Reading mutations in a minibinder for a CoA-binding protein

The target is a CoA-binding protein from Chloroflexota, possibly a single domain of it. Its site consists mostly of loops, with a small helical contribution, and mixes charged side chains with prolines and other nonpolar residues. All structures and binding effects described here are inferred by computation, not measured.

Target sequence: MADLIQFYAQEPVWAVVGASNDRRKYGNRIYRTLRSAGYTVYAINDHESQVEGDTAYARLADLPQIPTVVDMVIPPWNAQSVVEEAVTLGVKALWFQPGAENPAAIRWAKEQGLDVIEDCILVHHVQQSATTSPPPSLPQIGGGAGSPKTKVR

Starting minibinder, 92 residues: MLEKIIKVFEKLLELLEENGFEILGTTGKIYSDNSAYFVIYLKIDEKRFVIIFLHPYNGGIEMNFRDDQRGMDEVFDKLFKIHDKAVEEVNQ

Structure prediction before any mutation:
Amino acid sequence: MADLIQFYAQEPVWAVVGASNDRRKYGNRIYRTLRSAGYTVYAINDHESQVEGDTAYARLADLPQIPTVVDMVIPPWNAQSVVEEAVTLGVKALWFQPGAENPAAIRWAKEQGLDVIEDCILVHHVQQSATTSPPPSLPQIGGGAGSPKTKVR
Amino acid sequence: MLEKIIKVFEKLLELLEENGFEILGTTGKIYSDNSAYFVIYLKIDEKRFVIIFLHPYNGGIEMNFRDDQRGMDEVFDKLFKIHDKAVEEVNQ
Repeated sequence: MADLIQFYAQEPVWAVVGASNDRRKYGNRIYRTLRSAGYTVYAINDHESQVEGDTAYARLADLPQIPTVVDMVIPPWNAQSVVEEAVTLGVKALWFQPGAENPAAIRWAKEQGLDVIEDCILVHHVQQSATTSPPPSLPQIGGGAGSPKTKVR
Repeated sequence: MLEKIIKVFEKLLELLEENGFEILGTTGKIYSDNSAYFVIYLKIDEKRFVIIFLHPYNGGIEMNFRDDQRGMDEVFDKLFKIHDKAVEEVNQ
């Protein structure tokens, strides 16, 4: 698992399925974190035309290019159709965040030849951005004196 | 710190039950470098569910949500108040 994390964390083109304008939601935190780290990140959300001021797309098939990694941040019961679309499009890896895992969809995706990561990108810090950018600062975990409460507003 | 997030998680579960939330299940992961996250699956009513993600972030313990519904503001506000209380009680 750690080798897959290191390998795919260097990939420059991502989609976040479940990216949202609602800063209370995990998909918003992930989208903003990857974007600030210098990745090309597409927001997949079928209820919004924009996320954090960027164009959002309803489906992976609508993206201007095929992402290498699809970050899954939706409830598990919504995962199957997205996974099937990712396989059809030739996505290389699915990255399931904690609480998004769908065991049957994961098993099926592995049978189709996709790499699957089941881990929290925020806790482990993304190691590097795209190879042509200066290395981004990773999000900090722990440690700040007088840290704010976790609510976003 | 690992000890702090575990205590917040345990207090959060207690307060969620005290406030009438139905906990469907929990999971989590503790890493060898002492980082951790916890997940709580909640049933709000017959049609609404919320997945709570509890993790360290920016020197604190952040709570984020995962759902597929609109109009969850009142539920989220109540959950944030409960989370704030859990953090406060652990910090005492």

The first variant changes binder serine 35 to leucine in strand 2, where the serine grazes target Val123. Is this bad news for binding?

Prediction: No, neither good nor bad. Leu35 rests against Val123, but the binder shifts and its Asn64 loses contact with target Lys25, so gain and loss may cancel. The starting design is kept.

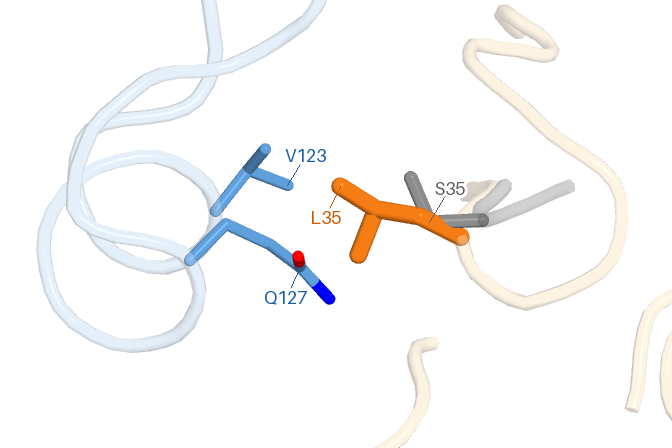
Serine 35 to leucine near target Val123 and Gln127, with the old side chain gray, the new one orange and target residues blue. Each close-up shows one of several predicted models, with close polar atoms joined by dashes; the text goes by what most predictions agree on, which may be fewer bonds.

Binder Asn58, in a loop, brushes target Gln140, Ile141 and Gly142. What does changing asparagine 58 to aspartate mean for binding?

Prediction: Essentially unaltered binding. Asp58 makes no lasting target contact, so its charge probably has little to act on. The mutation is dropped.

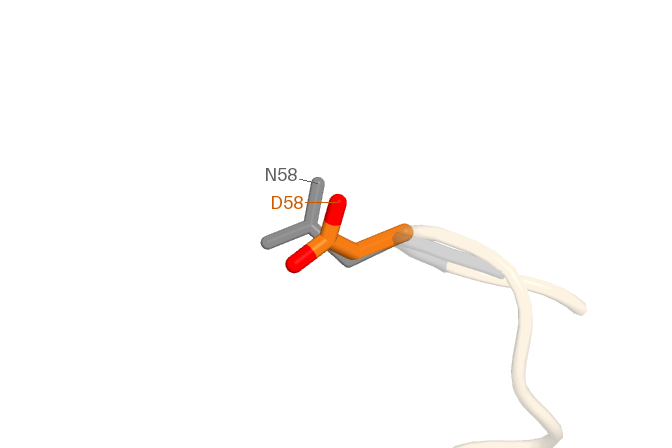
Asparagine 58 to aspartate, with no target residue near enough to draw.

The next variant changes binder tyrosine 37 to leucine and lysine 81 to asparagine. Tyr37, in strand 2, lies against target Pro98 and Cys120, while Lys81, in helix 2, has no regular target partner. True or false: the pair costs some binding?

Prediction: False; binding stays about level, and neither mutation is kept. Leu37 has the same partners as the tyrosine, and Asn81 has none. Binder His55 gains contact with target Leu122, perhaps offsetting contacts that binder Val39, Ile51 and Phe53 lose.

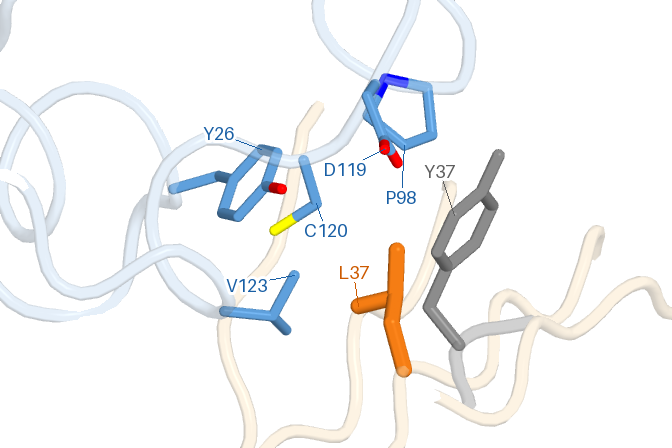
Tyrosine 37 to leucine, with target Tyr26, Pro98 and Cys120.

Binder His55, in strand 3, only just reaches target Leu122. Is histidine 55 to aspartate bad news for binding?

Prediction: Yes, it is bad news, and His55 stays. The variant cannot be placed reliably on the target, leaving its contacts unknown. A negative charge beside a nonpolar leucine is one possible cause.

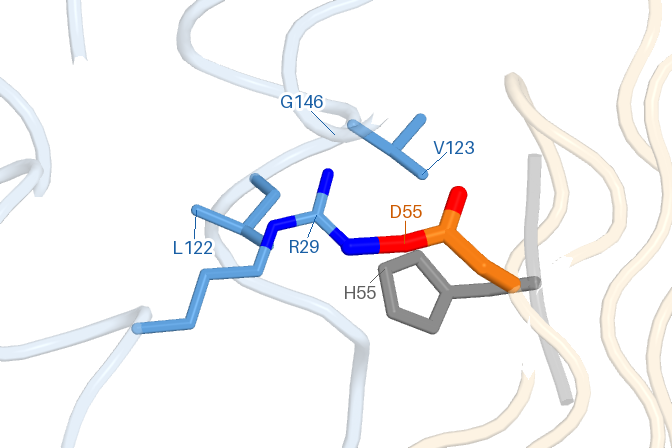
Histidine 55 to aspartate, with target Arg29, Leu122 and Val123.

In strand 4, binder Glu62 forms a salt bridge with target Arg29. How would you summarise the effect of glutamate 62 to leucine?

Prediction: Reduced binding, so the mutation is discarded. No dependable bound arrangement emerges, but leucine cannot pair with arginine's charge, making the missing salt bridge a likely cause.

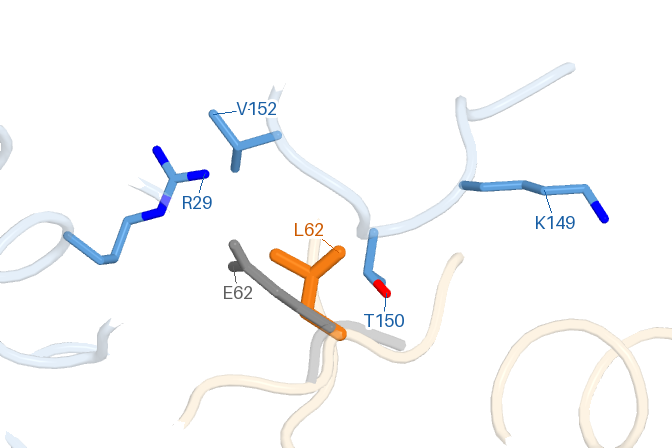
Glutamate 62 to leucine, overlaid on the earlier design's pose, with target Arg29 and Lys149.

Another variant combines glutamate 62 to leucine with aspartate 84 to glutamate. Binder Glu62 pairs with target Arg29, and Asp84, in binder helix 2, skims target Lys149. True or false: this combination costs binding?

Prediction: True, some binding is lost, and neither mutation is kept. The binder's placement is again uncertain. A longer acid at position 84 apparently cannot make up for losing Glu62.

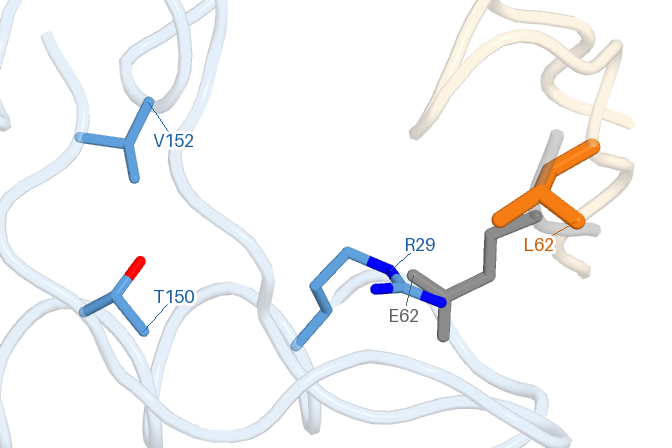
Glutamate 62 to leucine, with target Arg29, Thr150 and Val152.

Binder Asp67, in the loop after strand 4, makes a salt bridge with target Lys25. Is aspartate 67 to serine bad news for binding?

Prediction: No, it is very good news, and this large gain makes the variant the best design so far. A backbone hydrogen bond to Lys25 replaces the salt bridge. The binder shifts, bringing its Tyr37 against target Val123 and its His55 against target Leu122, while its Val39, Ile51 and Phe53 lose contacts. Exposed salt bridges often contribute little, and a small neutral residue may let the loop settle better.

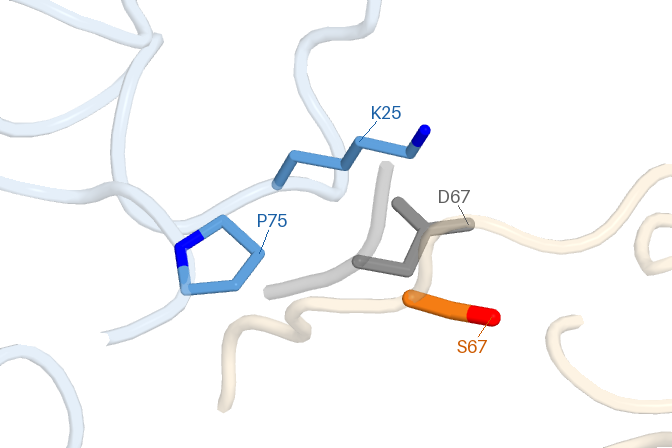
Aspartate 67 to serine, with target Lys25 and Pro75.

Binder Tyr31, in strand 1, hydrogen-bonds to target Asp119 and leans on Asp119, Val123 and His124. What does tyrosine 31 to lysine do to binding?

Prediction: Greatly reduced binding, so Tyr31 stays. The modelled complex is too uncertain to read. Although lysine could pair with Asp119, it probably cannot replace a broad ring that also positions a hydroxyl group.

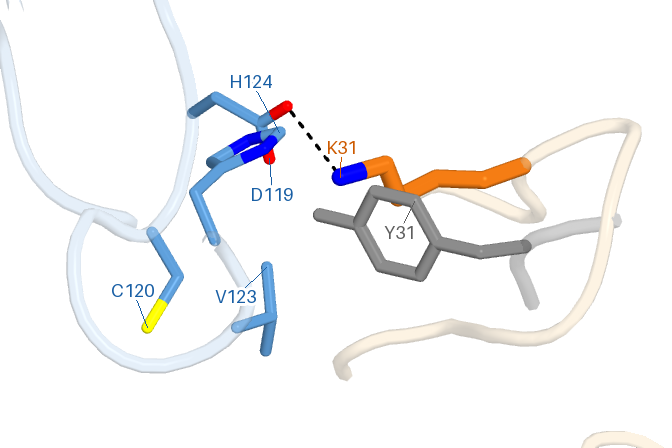
Tyrosine 31 to lysine, with target Asp119, Val123 and His124.

Binder Tyr41, in strand 2, lightly touches target Gly99, and binder Asp77, in helix 2, grazes target Arg24. True or false: tyrosine 41 to phenylalanine together with aspartate 77 to serine costs binding?

Prediction: True, and the loss is large, so both are discarded. The binder moves, and neither new residue holds a target contact. Losing the hydroxyl or the negative charge near Arg24 may matter, but such faint contacts do not explain the size of the drop, and neither mutation is tested alone.

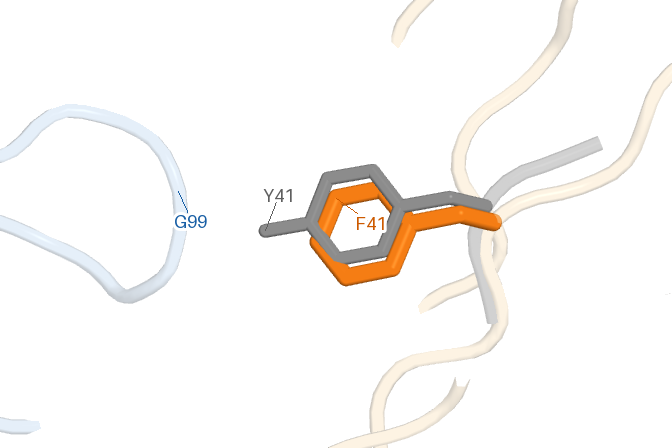
Tyrosine 41 to phenylalanine, with target Gly99.

In the best design so far, Arg66 of strand 4 hydrogen-bonds to the backbone of target Gly99. Is arginine 66 to isoleucine bad news for binding?

Prediction: No, it is good news, and the mutation joins Ser67. Ile66 nestles among target Tyr26, Val73, Ile74, Pro75 and Gly99, a largely nonpolar pocket that probably suits a compact hydrophobic side chain better than a charged one. Binder Val39, Tyr41 and Phe49 gain contacts with target Pro98, Gly99 and Trp77 respectively, while binder Tyr37 leaves target Val123 and binder His55 leaves target Leu122.

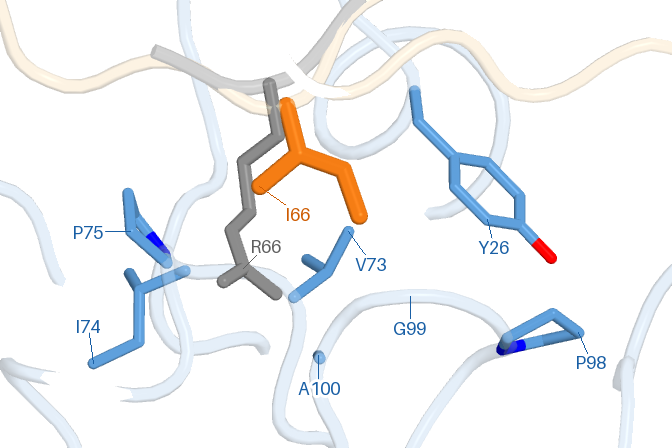
Arginine 66 to isoleucine, with target Tyr26, Val73, Ile74, Pro75 and Gly99.

Also in strand 4, binder Asn64 rests on target Lys25 and Tyr26. Binder Phe65 lies against target Arg24 and forms backbone-to-backbone hydrogen bonds with Arg24 and Tyr26. What follows from changing asparagine 64 to leucine and phenylalanine 65 to leucine?

Prediction: Enhanced binding, and both enter the best design so far. Leu64 keeps the old partners and adds target Arg29, while Leu65 retains only the backbone bonds. Binder Ile51 gains contact with target Pro75, and binder Tyr57 loses a hydrogen bond to Arg29. Leu64 may better match the Tyr26 ring and the nonpolar stems of Lys25 and Arg29, but the credit belongs to the pair.

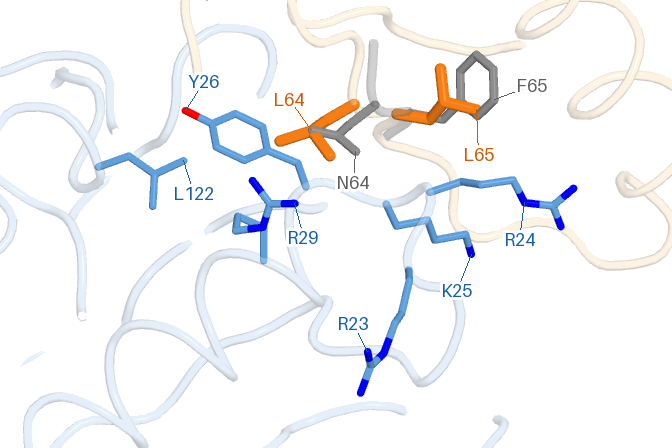
Asparagine 64 to leucine and phenylalanine 65 to leucine, with target Arg24, Lys25, Tyr26 and Arg29.

Binder Asp33 sits in a loop without a consistent target contact. True or false: aspartate 33 to threonine costs binding?

Prediction: False; binding is retained at about the same level, and the mutation is left out. Thr33 also lacks a partner. Hydrogen bonds form from binder Ser35 to target Gln127 and from binder Tyr57 to target Arg29, apparently without net benefit.

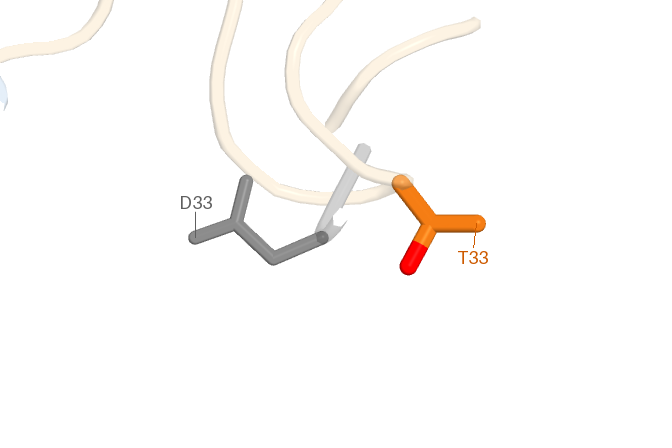
Aspartate 33 to threonine, with no target residue close enough to show.

The binder's loop residue Arg70 lies against target His47. Is arginine 70 to valine bad news for binding?

Prediction: No, neither good nor bad, so Arg70 stays. Val70 also touches His47, suggesting that this contact needs neither length nor charge.

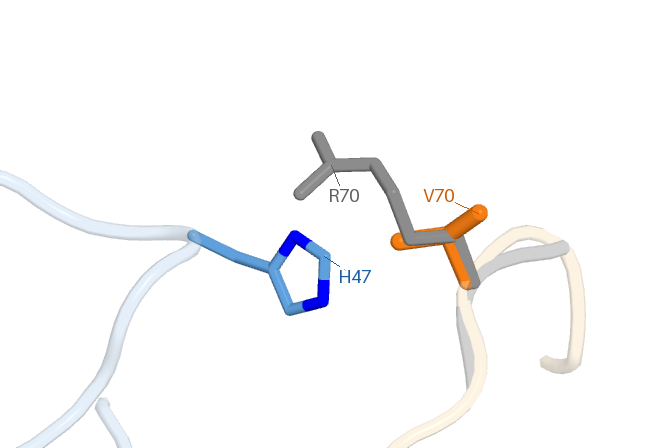
Arginine 70 to valine, with target His47.

Binder Tyr37, in strand 2, now rests on target Pro98. What is the consequence of tyrosine 37 to leucine on its own?

Prediction: Binding is much the same, and Tyr37 stays. Leu37 preserves the Pro98 contact. As the earlier double variant also suggests, nonpolar bulk seems sufficient here.

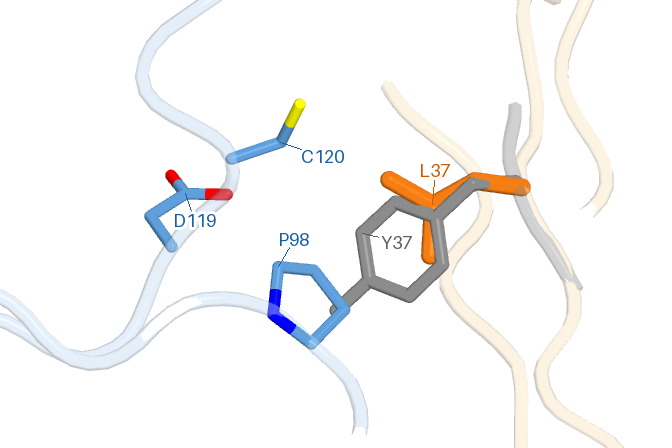
Tyrosine 37 to leucine, with target Pro98, Asp119 and Cys120.

Binder Val39, in strand 2, sits against target Pro98 and Gly99. True or false: valine 39 to glutamate costs binding?

Prediction: True, binding weakens, and Val39 stays. Glu39 keeps both partners and adds a hydrogen bond to the Gly99 backbone, but it lies near target Glu101, and binder Ile51 loses contact with target Trp77. Repulsion between the acids plausibly outweighs the new bond.

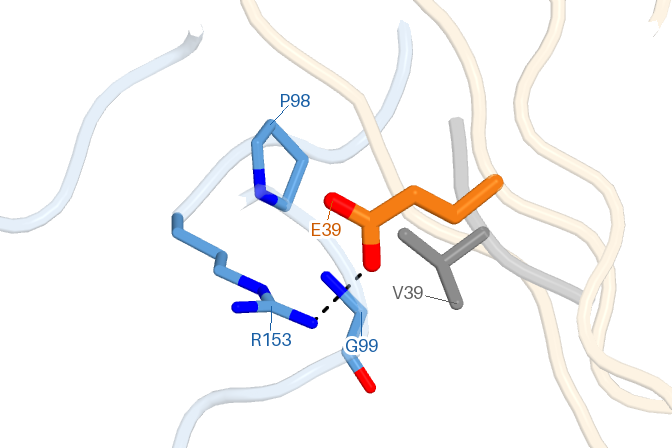
Valine 39 to glutamate, with target Pro98, Gly99 and Arg153.

The best design overall carries asparagine 64 to leucine, phenylalanine 65 to leucine, arginine 66 to isoleucine and aspartate 67 to serine. It is predicted to bind far better than the start, and its interface is modelled with confidence.

Final sequence: MLEKIIKVFEKLLELLEENGFEILGTTGKIYSDNSAYFVIYLKIDEKRFVIIFLHPYNGGIEMLLISDQRGMDEVFDKLFKIHDKAVEEVNQ

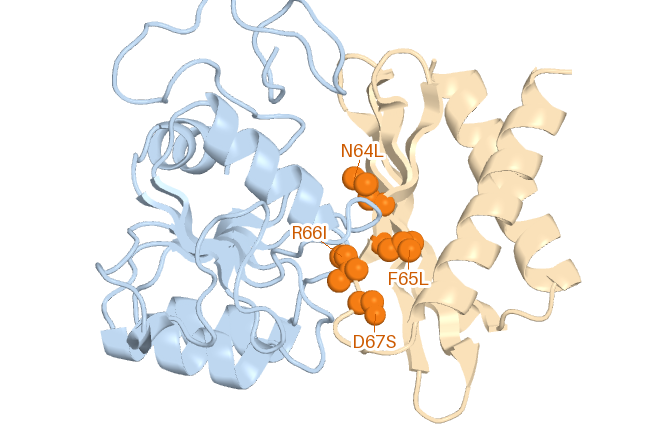
The final complex, with the target pale blue, the binder pale orange and side chains that differ from the start as orange spheres.

Against this target, the predictions favor a nonpolar stretch of binder strand 4 whose backbone bonds to target Arg24 and Tyr26. They prefer leucines at 64 and 65, tested only together, isoleucine at 66 in the pocket beside target Val73 and Pro75, and a small neutral serine just beyond, at 67. They also favor keeping binder Tyr31 against target Asp119 and Val123, and binder Glu62 paired with target Arg29. Binder positions 37 and 70 tolerate smaller nonpolar side chains.

The changes predicted to hurt are lysine at binder position 31, leucine at 62, the joint replacement of Tyr41 and Asp77, and an acid either at 55, beside target Leu122, or at 39, near target Glu101.